Reshaping a minibinder for PAE1111 from Pyrobaculum aerophilum

A loop tyrosine stood out at the binding site on PAE1111, an uncharacterized protein from Pyrobaculum aerophilum, offering both an aromatic ring and a hydroxyl group. Facing it were the β-strands of a 94-residue minibinder. All structures and binding effects described here came from computation, not experiment.

Target sequence: MEFSVGGVEVVLMRGDITEVEADAIVNAANSYLEHGGGVAGAIVRKGGQVIQEESREWVRKHGPVPVGDVAVTSAGRLKAKYVIHAVGPRCGVEPIEKLAEAVKNALLKAEELGLVSIALPAISTGIFGCPYDAAAEQMATAIREVAPALRSIRRILVVLYGEEAYQKFLEVFKKHLPGGRL

Starting binder sequence: GKKGLDDPEAVKKSMKKLRKLLKEKGLNVKDVIFDGNIVIVKANGLVIIFKYLGEDPEETDKVLNKIAEMAEEIVRAKTPEEIHYIEVTDEDLQ

Predicted structure:
Amino acid sequence: MEFSVGGVEVVLMRGDITEVEADAIVNAANSYLEHGGGVAGAIVRKGGQVIQEESREWVRKHGPVPVGDVAVTSAGRLKAKYVIHAVGPRCGVEPIEKLAEAVKNALLKAEELGLVSIALPAISTGIFGCPYDAAAEQMATAIREVAPALRSIRRILVVLYGEEAYQKFLEVFKKHLPGGRL
Amino acid sequence: GKKGLDDPEAVKKSMKKLRKLLKEKGLNVKDVIFDGNIVIVKANGLVIIFKYLGEDPEETDKVLNKIAEMAEEIVRAKTPEEIHYIEVTDEDLQ
Repeated sequence: MEFSVGGVEVVLMRGDITEVEADAIVNAANSYLEHGGGVAGAIVRKGGQVIQEESREWVRKHGPVPVGDVAVTSAGRLKAKYVIHAVGPRCGVEPIEKLAEAVKNALLKAEELGLVSIALPAISTGIFGCPYDAAAEQMATAIREVAPALRSIRRILVVLYGEEAYQKFLEVFKKHLPGGRL
Repeated sequence: GKKGLDDPEAVKKSMKKLRKLLKEKGLNVKDVIFDGNIVIVKANGLVIIFKYLGEDPEETDKVLNKIAEMAEEIVRAKTPEEIHYIEVTDEDLQ
């Protein structure tokens, strides 16, 4: 499913984000950038230990990444130039609005790096416990608010691993983003 | 498989158990974060990051007990490091 937001193409798709080609791939990270399960684990397994090594060095140098903020590493063997590690909230612990903040900061970081495309997973929906529909609403809000200001980024891929996640995101994105098409 | 570490409902149970174990050892627990095979304990002004390297633990409870034991040892050692990185293997569970 494709949307156009402020002249930026937004593509909602089923797939494995570690197999997607984009200038940046976003990781669903924790504040300490110690990548364990879900998307984070897959990114290190497919992209290589260099991603984890650079993540640990980033934290040594800058401290833990605040909830709602991002860090950048190389992408190792992934088909990308960078991994942008976005730290979303744990639902029930931190405010869910930090999810939209994390997505906004990921998009703005990719723009700052002069990138053309970015791939996002569902943020905070795994172990961090945010429901798919709440996460989709926050991500759609971030995209709607930031996309009109993007000049370098022309394509945003939202990559959902499972069918349930995809259908929930599709339902929400159709409601919150202008004009969807197959 | 890491049932106690990969499933959201199992993680809730494991978090409650680990927090209880840490409190029973007298630690001042600020936060506990589960993320796959990563468990982060924030206690007594320290951050202790555990990475479980085993593939098939006999029971999740053995992993949680070991993490609580190691966390207590690290807190009691009163080292100057603020962040500790600890790997936990199946051999450590024996």

That tyrosine, target Y32, lay against binder I40, V47 and I49. Binder D31 formed a salt bridge with target R90, and binder D35 a hydrogen bond with target N30. Each mutant was made by swapping binder residues in the working design, the best so far, which at first was the starting binder.

The F34V mutant left predicted affinity about the same. The phenylalanine had only grazed target I127 and F128, and the valine still grazed I127, so the ring probably contributed little. The swap was not kept.

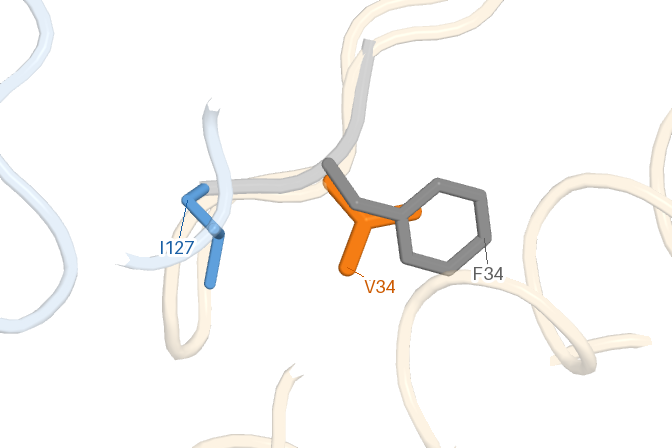
F34V beside target I127, with the old side chain gray, the new one orange and the target residue blue. The close-ups each come from a single predicted structure, whose polar contacts are dashed; only those that persist from model to model count as bonds in the text.

With D35N, predicted binding was far weaker. The asparagine bonded to the backbone of target G37 instead of N30, while binder V11 lost target I127 and binder I38 lost target E34. Although the side chains were alike in size, the charged carboxylate seemed the better partner for N30, and D35 stayed.

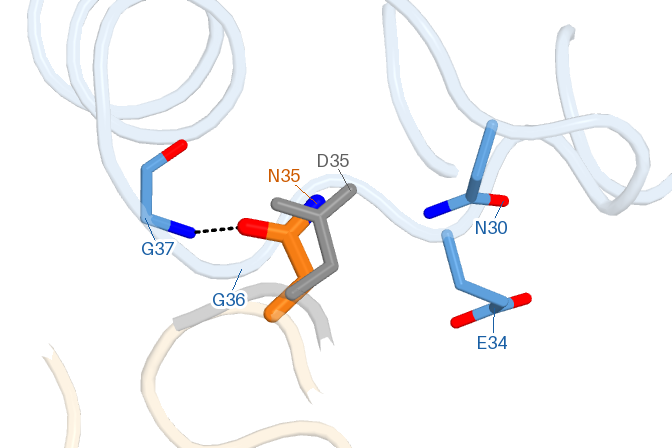
D35N with target N30, E34, G36 and G37.

D31Y/K42V was a much poorer predicted binder and was discarded. Both new residues settled against target Y32, the tyrosine with a hydrogen bond, but the salt bridge to target R90 vanished and binder R19 came near that like charge. Binder I38, I49 and Y85 also lost contacts. Leaving R90 unpaired was a plausible cause, though neither swap was tested alone.

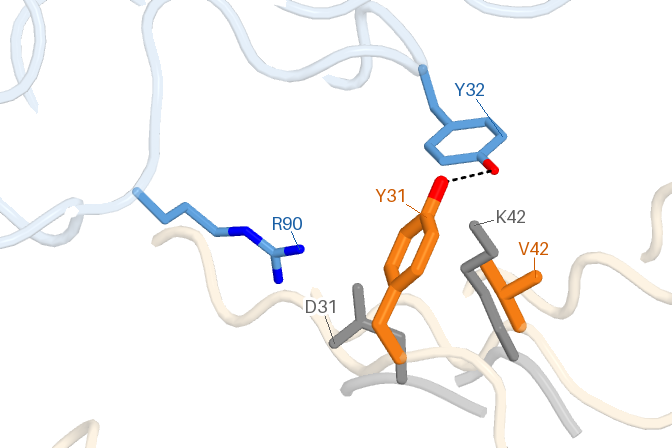
D31Y/K42V with target Y32 and R90.

Swapping in asparagine, D6N, made no appreciable difference to predicted binding. Either side chain merely brushed target I127, suggesting that the charge at this binder loop position mattered little. The working design was unchanged.

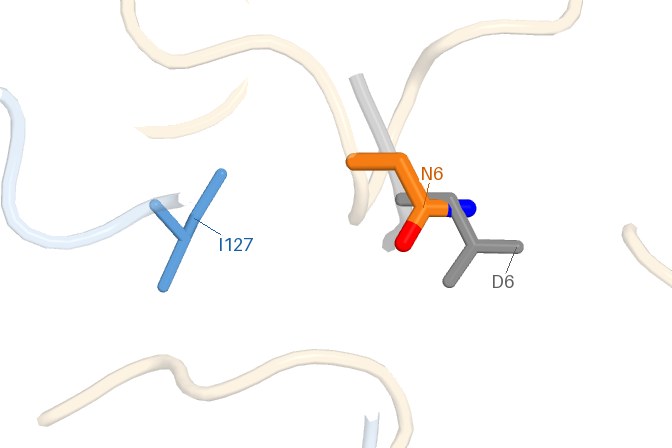
D6N near target I127.

Predicted affinity decreased with I33L/V47Y. Leucine added target N30 and F128 to the isoleucine's contact with R90, and the new tyrosine reached target P64 as well as Y32. Binder I49, however, lost its hold on Y32, perhaps crowded out by the larger ring. Touching more of the target did not ensure a better fit, and the pair was dropped.

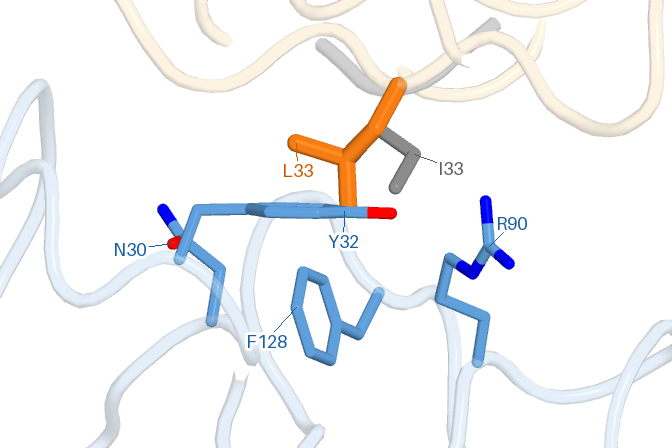
I33L among target N30, Y32, R90 and F128.

K42E was predicted to improve binding slightly. On the binder's second strand, the lysine had scarcely reached target Y32, whereas the glutamate lay against it and formed a hydrogen bond. A carboxylate is a good acceptor for a tyrosine hydroxyl, which probably explained the gain. E42 entered the working design.

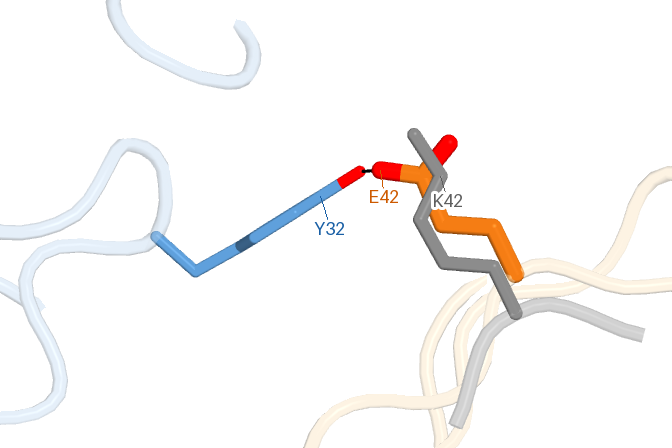
K42E beside target Y32.

The D6W swap increased predicted affinity and was carried forward. Where aspartate had skimmed target I127, tryptophan rested on target G37, and binder I38 lay against target G36. Glycine leaves its backbone exposed, so this loop may have offered a flat surface for the broad indole ring.

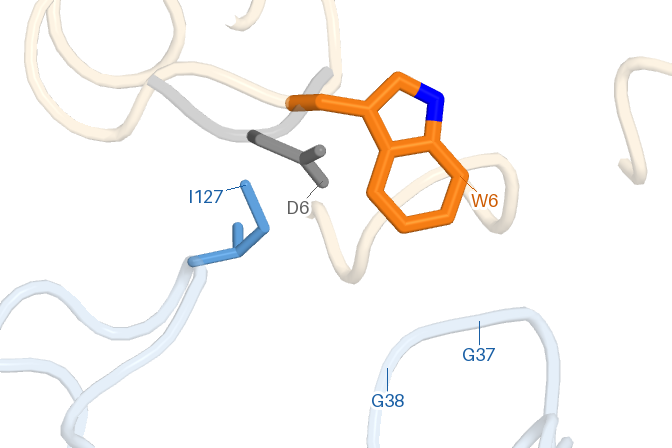
D6W with target G37, G38 and I127.

I38V/D56N was a slightly better predicted binder and became the working design. Valine kept the isoleucine's contacts with target E34 and G36, binder position 56 had no lasting contact before or after, and binder W6 slipped off target G37. These contacts did not explain the gain.

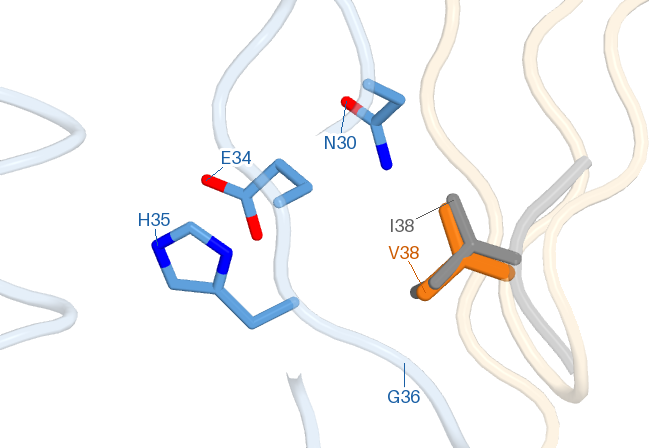
I38V with target N30, E34, H35 and G36.

By the model, V47T was about as likely to bind as the working design. Threonine, shaped much like valine, stayed against target Y32 and added a hydrogen bond, while binder K51 formed a salt bridge with target E34. The cost of taking polar groups out of water may have offset these bonds. V47 was retained.

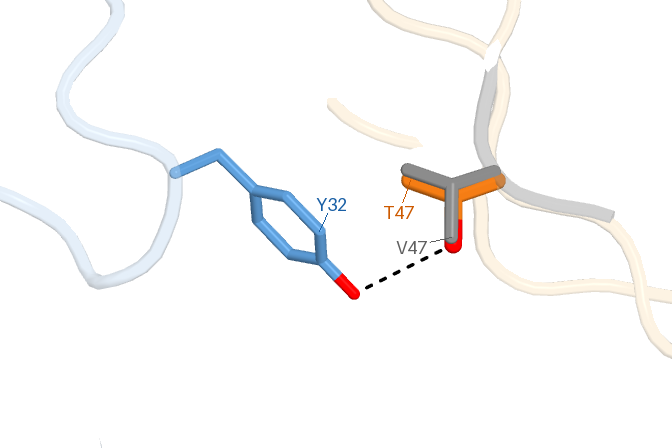
V47T beside target Y32.

The reversal V38I left predicted binding essentially level and was not adopted. Both β-branched residues covered target E34 and G36. The extra carbon thus appeared unimportant, which cautioned against crediting valine for the small gain of I38V/D56N.

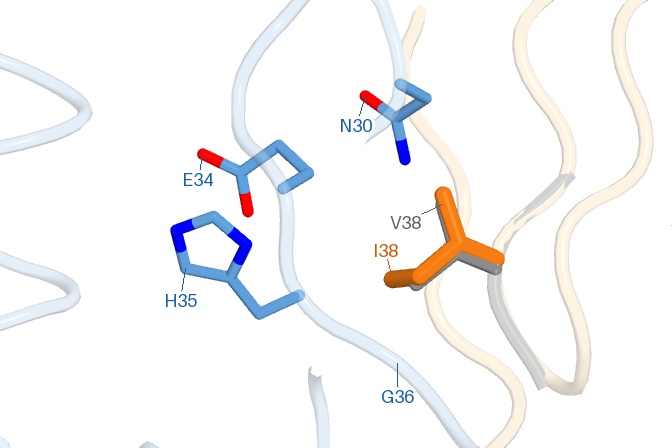
V38I with target N30, E34, H35 and G36.

Y85R was predicted to impair binding. The tyrosine, on the binder's fourth strand, had spanned target E34 and R56. Arginine formed a salt bridge with E34 but brought its positive charge close to R56, and binder V38 lost contact with E34. A neutral ring apparently suited this patch of mixed charge better, and Y85 remained.

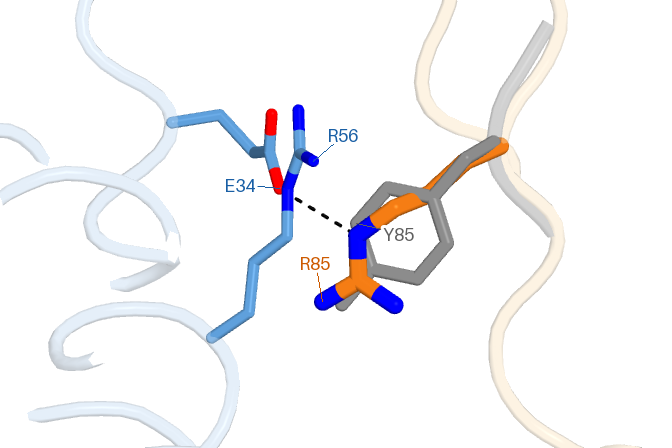
Y85R with target E34 and R56.

Predicted affinity fell sharply with V38Q, which was set aside. Glutamine traded the valine's packing against target E34 and G36 for a hydrogen bond to the E34 backbone. Contacts shifted widely, as binder P8, D35 and I49 parted from target I127, F128 and Y32, respectively, and new ones formed elsewhere. A long polar side chain in a compact nonpolar one's place may have moved the whole binder.

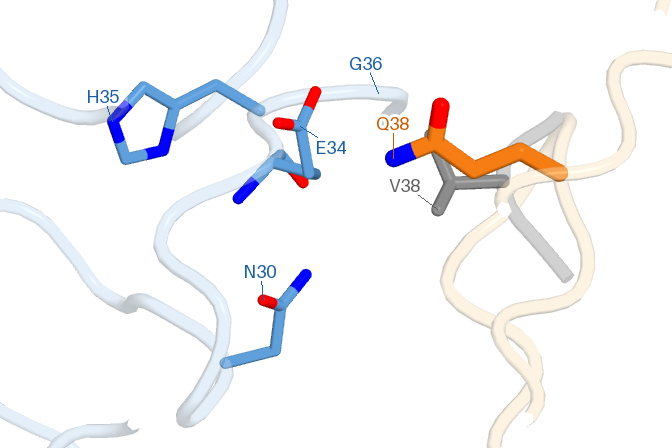
V38Q with target N30, E34, H35 and G36.

The model rated I33L/P57Q far less likely to bind. Leucine kept target R90 but exchanged Y32 for F128, while binder E42 lost its packing against Y32 and binder D35 against F128. Binder position 57 made no stable contact either way, although replacing a proline could have altered the second helix. Both mutants containing I33L had fared poorly, casting suspicion on leucine without isolating it. Neither swap was kept.

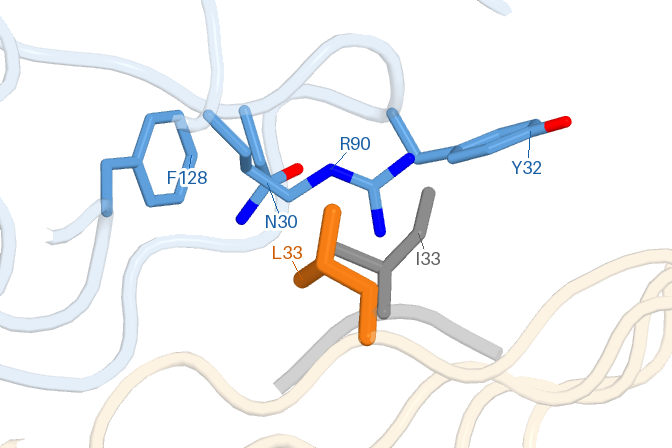
I33L with target N30, Y32, R90 and F128.

For D31Y/D35Q, predicted binding was much weaker, and the working design stood. The aspartates had supplied the salt bridge to target R90 and the hydrogen bond to target N30. The mutant could not be placed reliably on the target, so its contacts were unknown, but the outcome agreed with the earlier losses involving these positions.

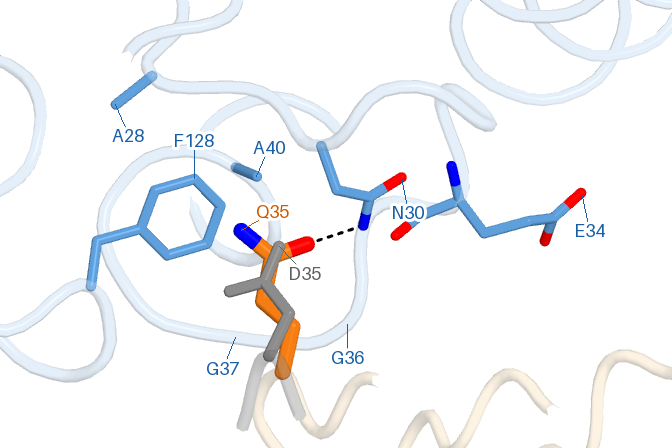
D35Q amid target residues including N30, E34, G37 and F128.

E24D/V47A hardly changed predicted affinity and was not taken up. Binder position 24, in the first helix, had no persistent contact with either acid in place. Alanine still reached target Y32, and binder K51 paired with target E34. Together with V47T, this suggested that binder position 47 tolerated various small side chains.

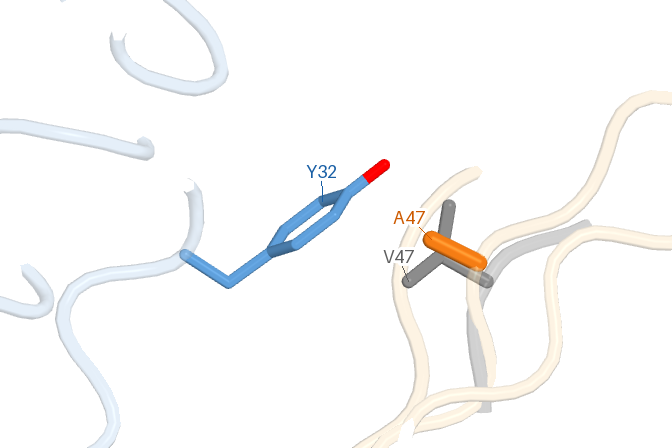
V47A beside target Y32.

W6M gave a poorer predicted binder, so tryptophan stayed. Both residues made only glancing contact with target I127, and a new salt bridge between binder K51 and target E34 did not rescue the mutant. The contacts left the preference unexplained, since W6 had already moved off target G37.

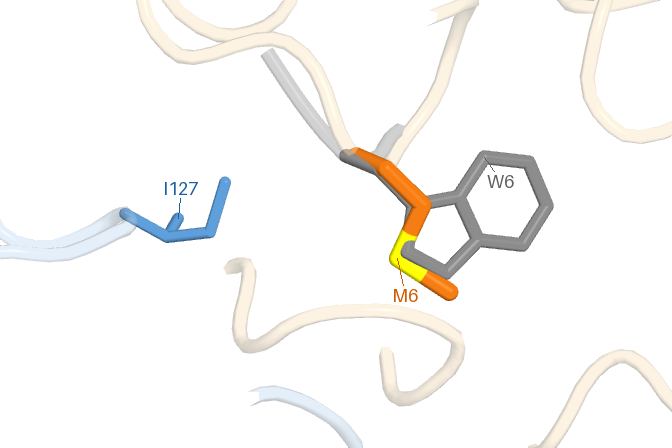
W6M near target I127.

The best design overall was D6W/I38V/K42E/D56N. Its predicted binding was far stronger than that of the starting binder, and its interface was modelled with confidence.

Final binder sequence: GKKGLWDPEAVKKSMKKLRKLLKEKGLNVKDVIFDGNVVIVEANGLVIIFKYLGENPEETDKVLNKIAEMAEEIVRAKTPEEIHYIEVTDEDLQ

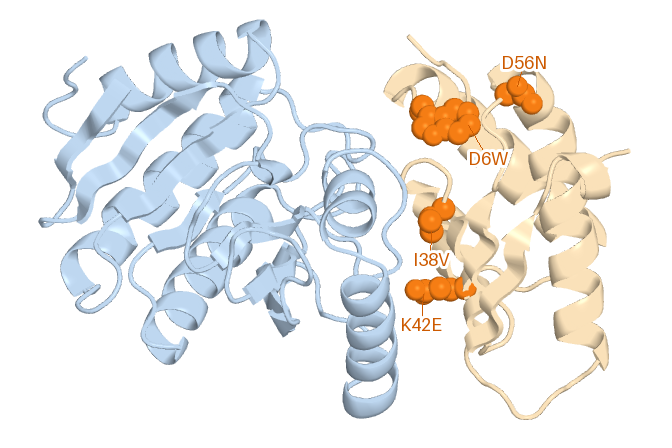
The final complex, with the target pale blue, the binder pale orange and the side chains that differ from the start as orange spheres.

Taken together, the predictions favored a binder whose first strand presented aspartate at 35 for target N30 and, on the evidence of paired swaps, aspartate at 31 for target R90 and isoleucine at 33. Around target Y32, the best design retained nonpolar I40 and I49, and the predictions favored a glutamate at 42 to accept a hydrogen bond and allowed various small residues at 47. They also preferred valine or isoleucine at binder position 38 against target E34 and G36, tyrosine at 85 across target E34 and R56, and tryptophan at 6, whose structural role remained uncertain. They argued against replacing the two aspartates, placing a long polar side chain at 38 or bringing a positive charge near target R56, and more tentatively against leucine at 33 or a bulky ring at 47. A new hydrogen bond or salt bridge brought no predicted benefit when established packing was lost along with it.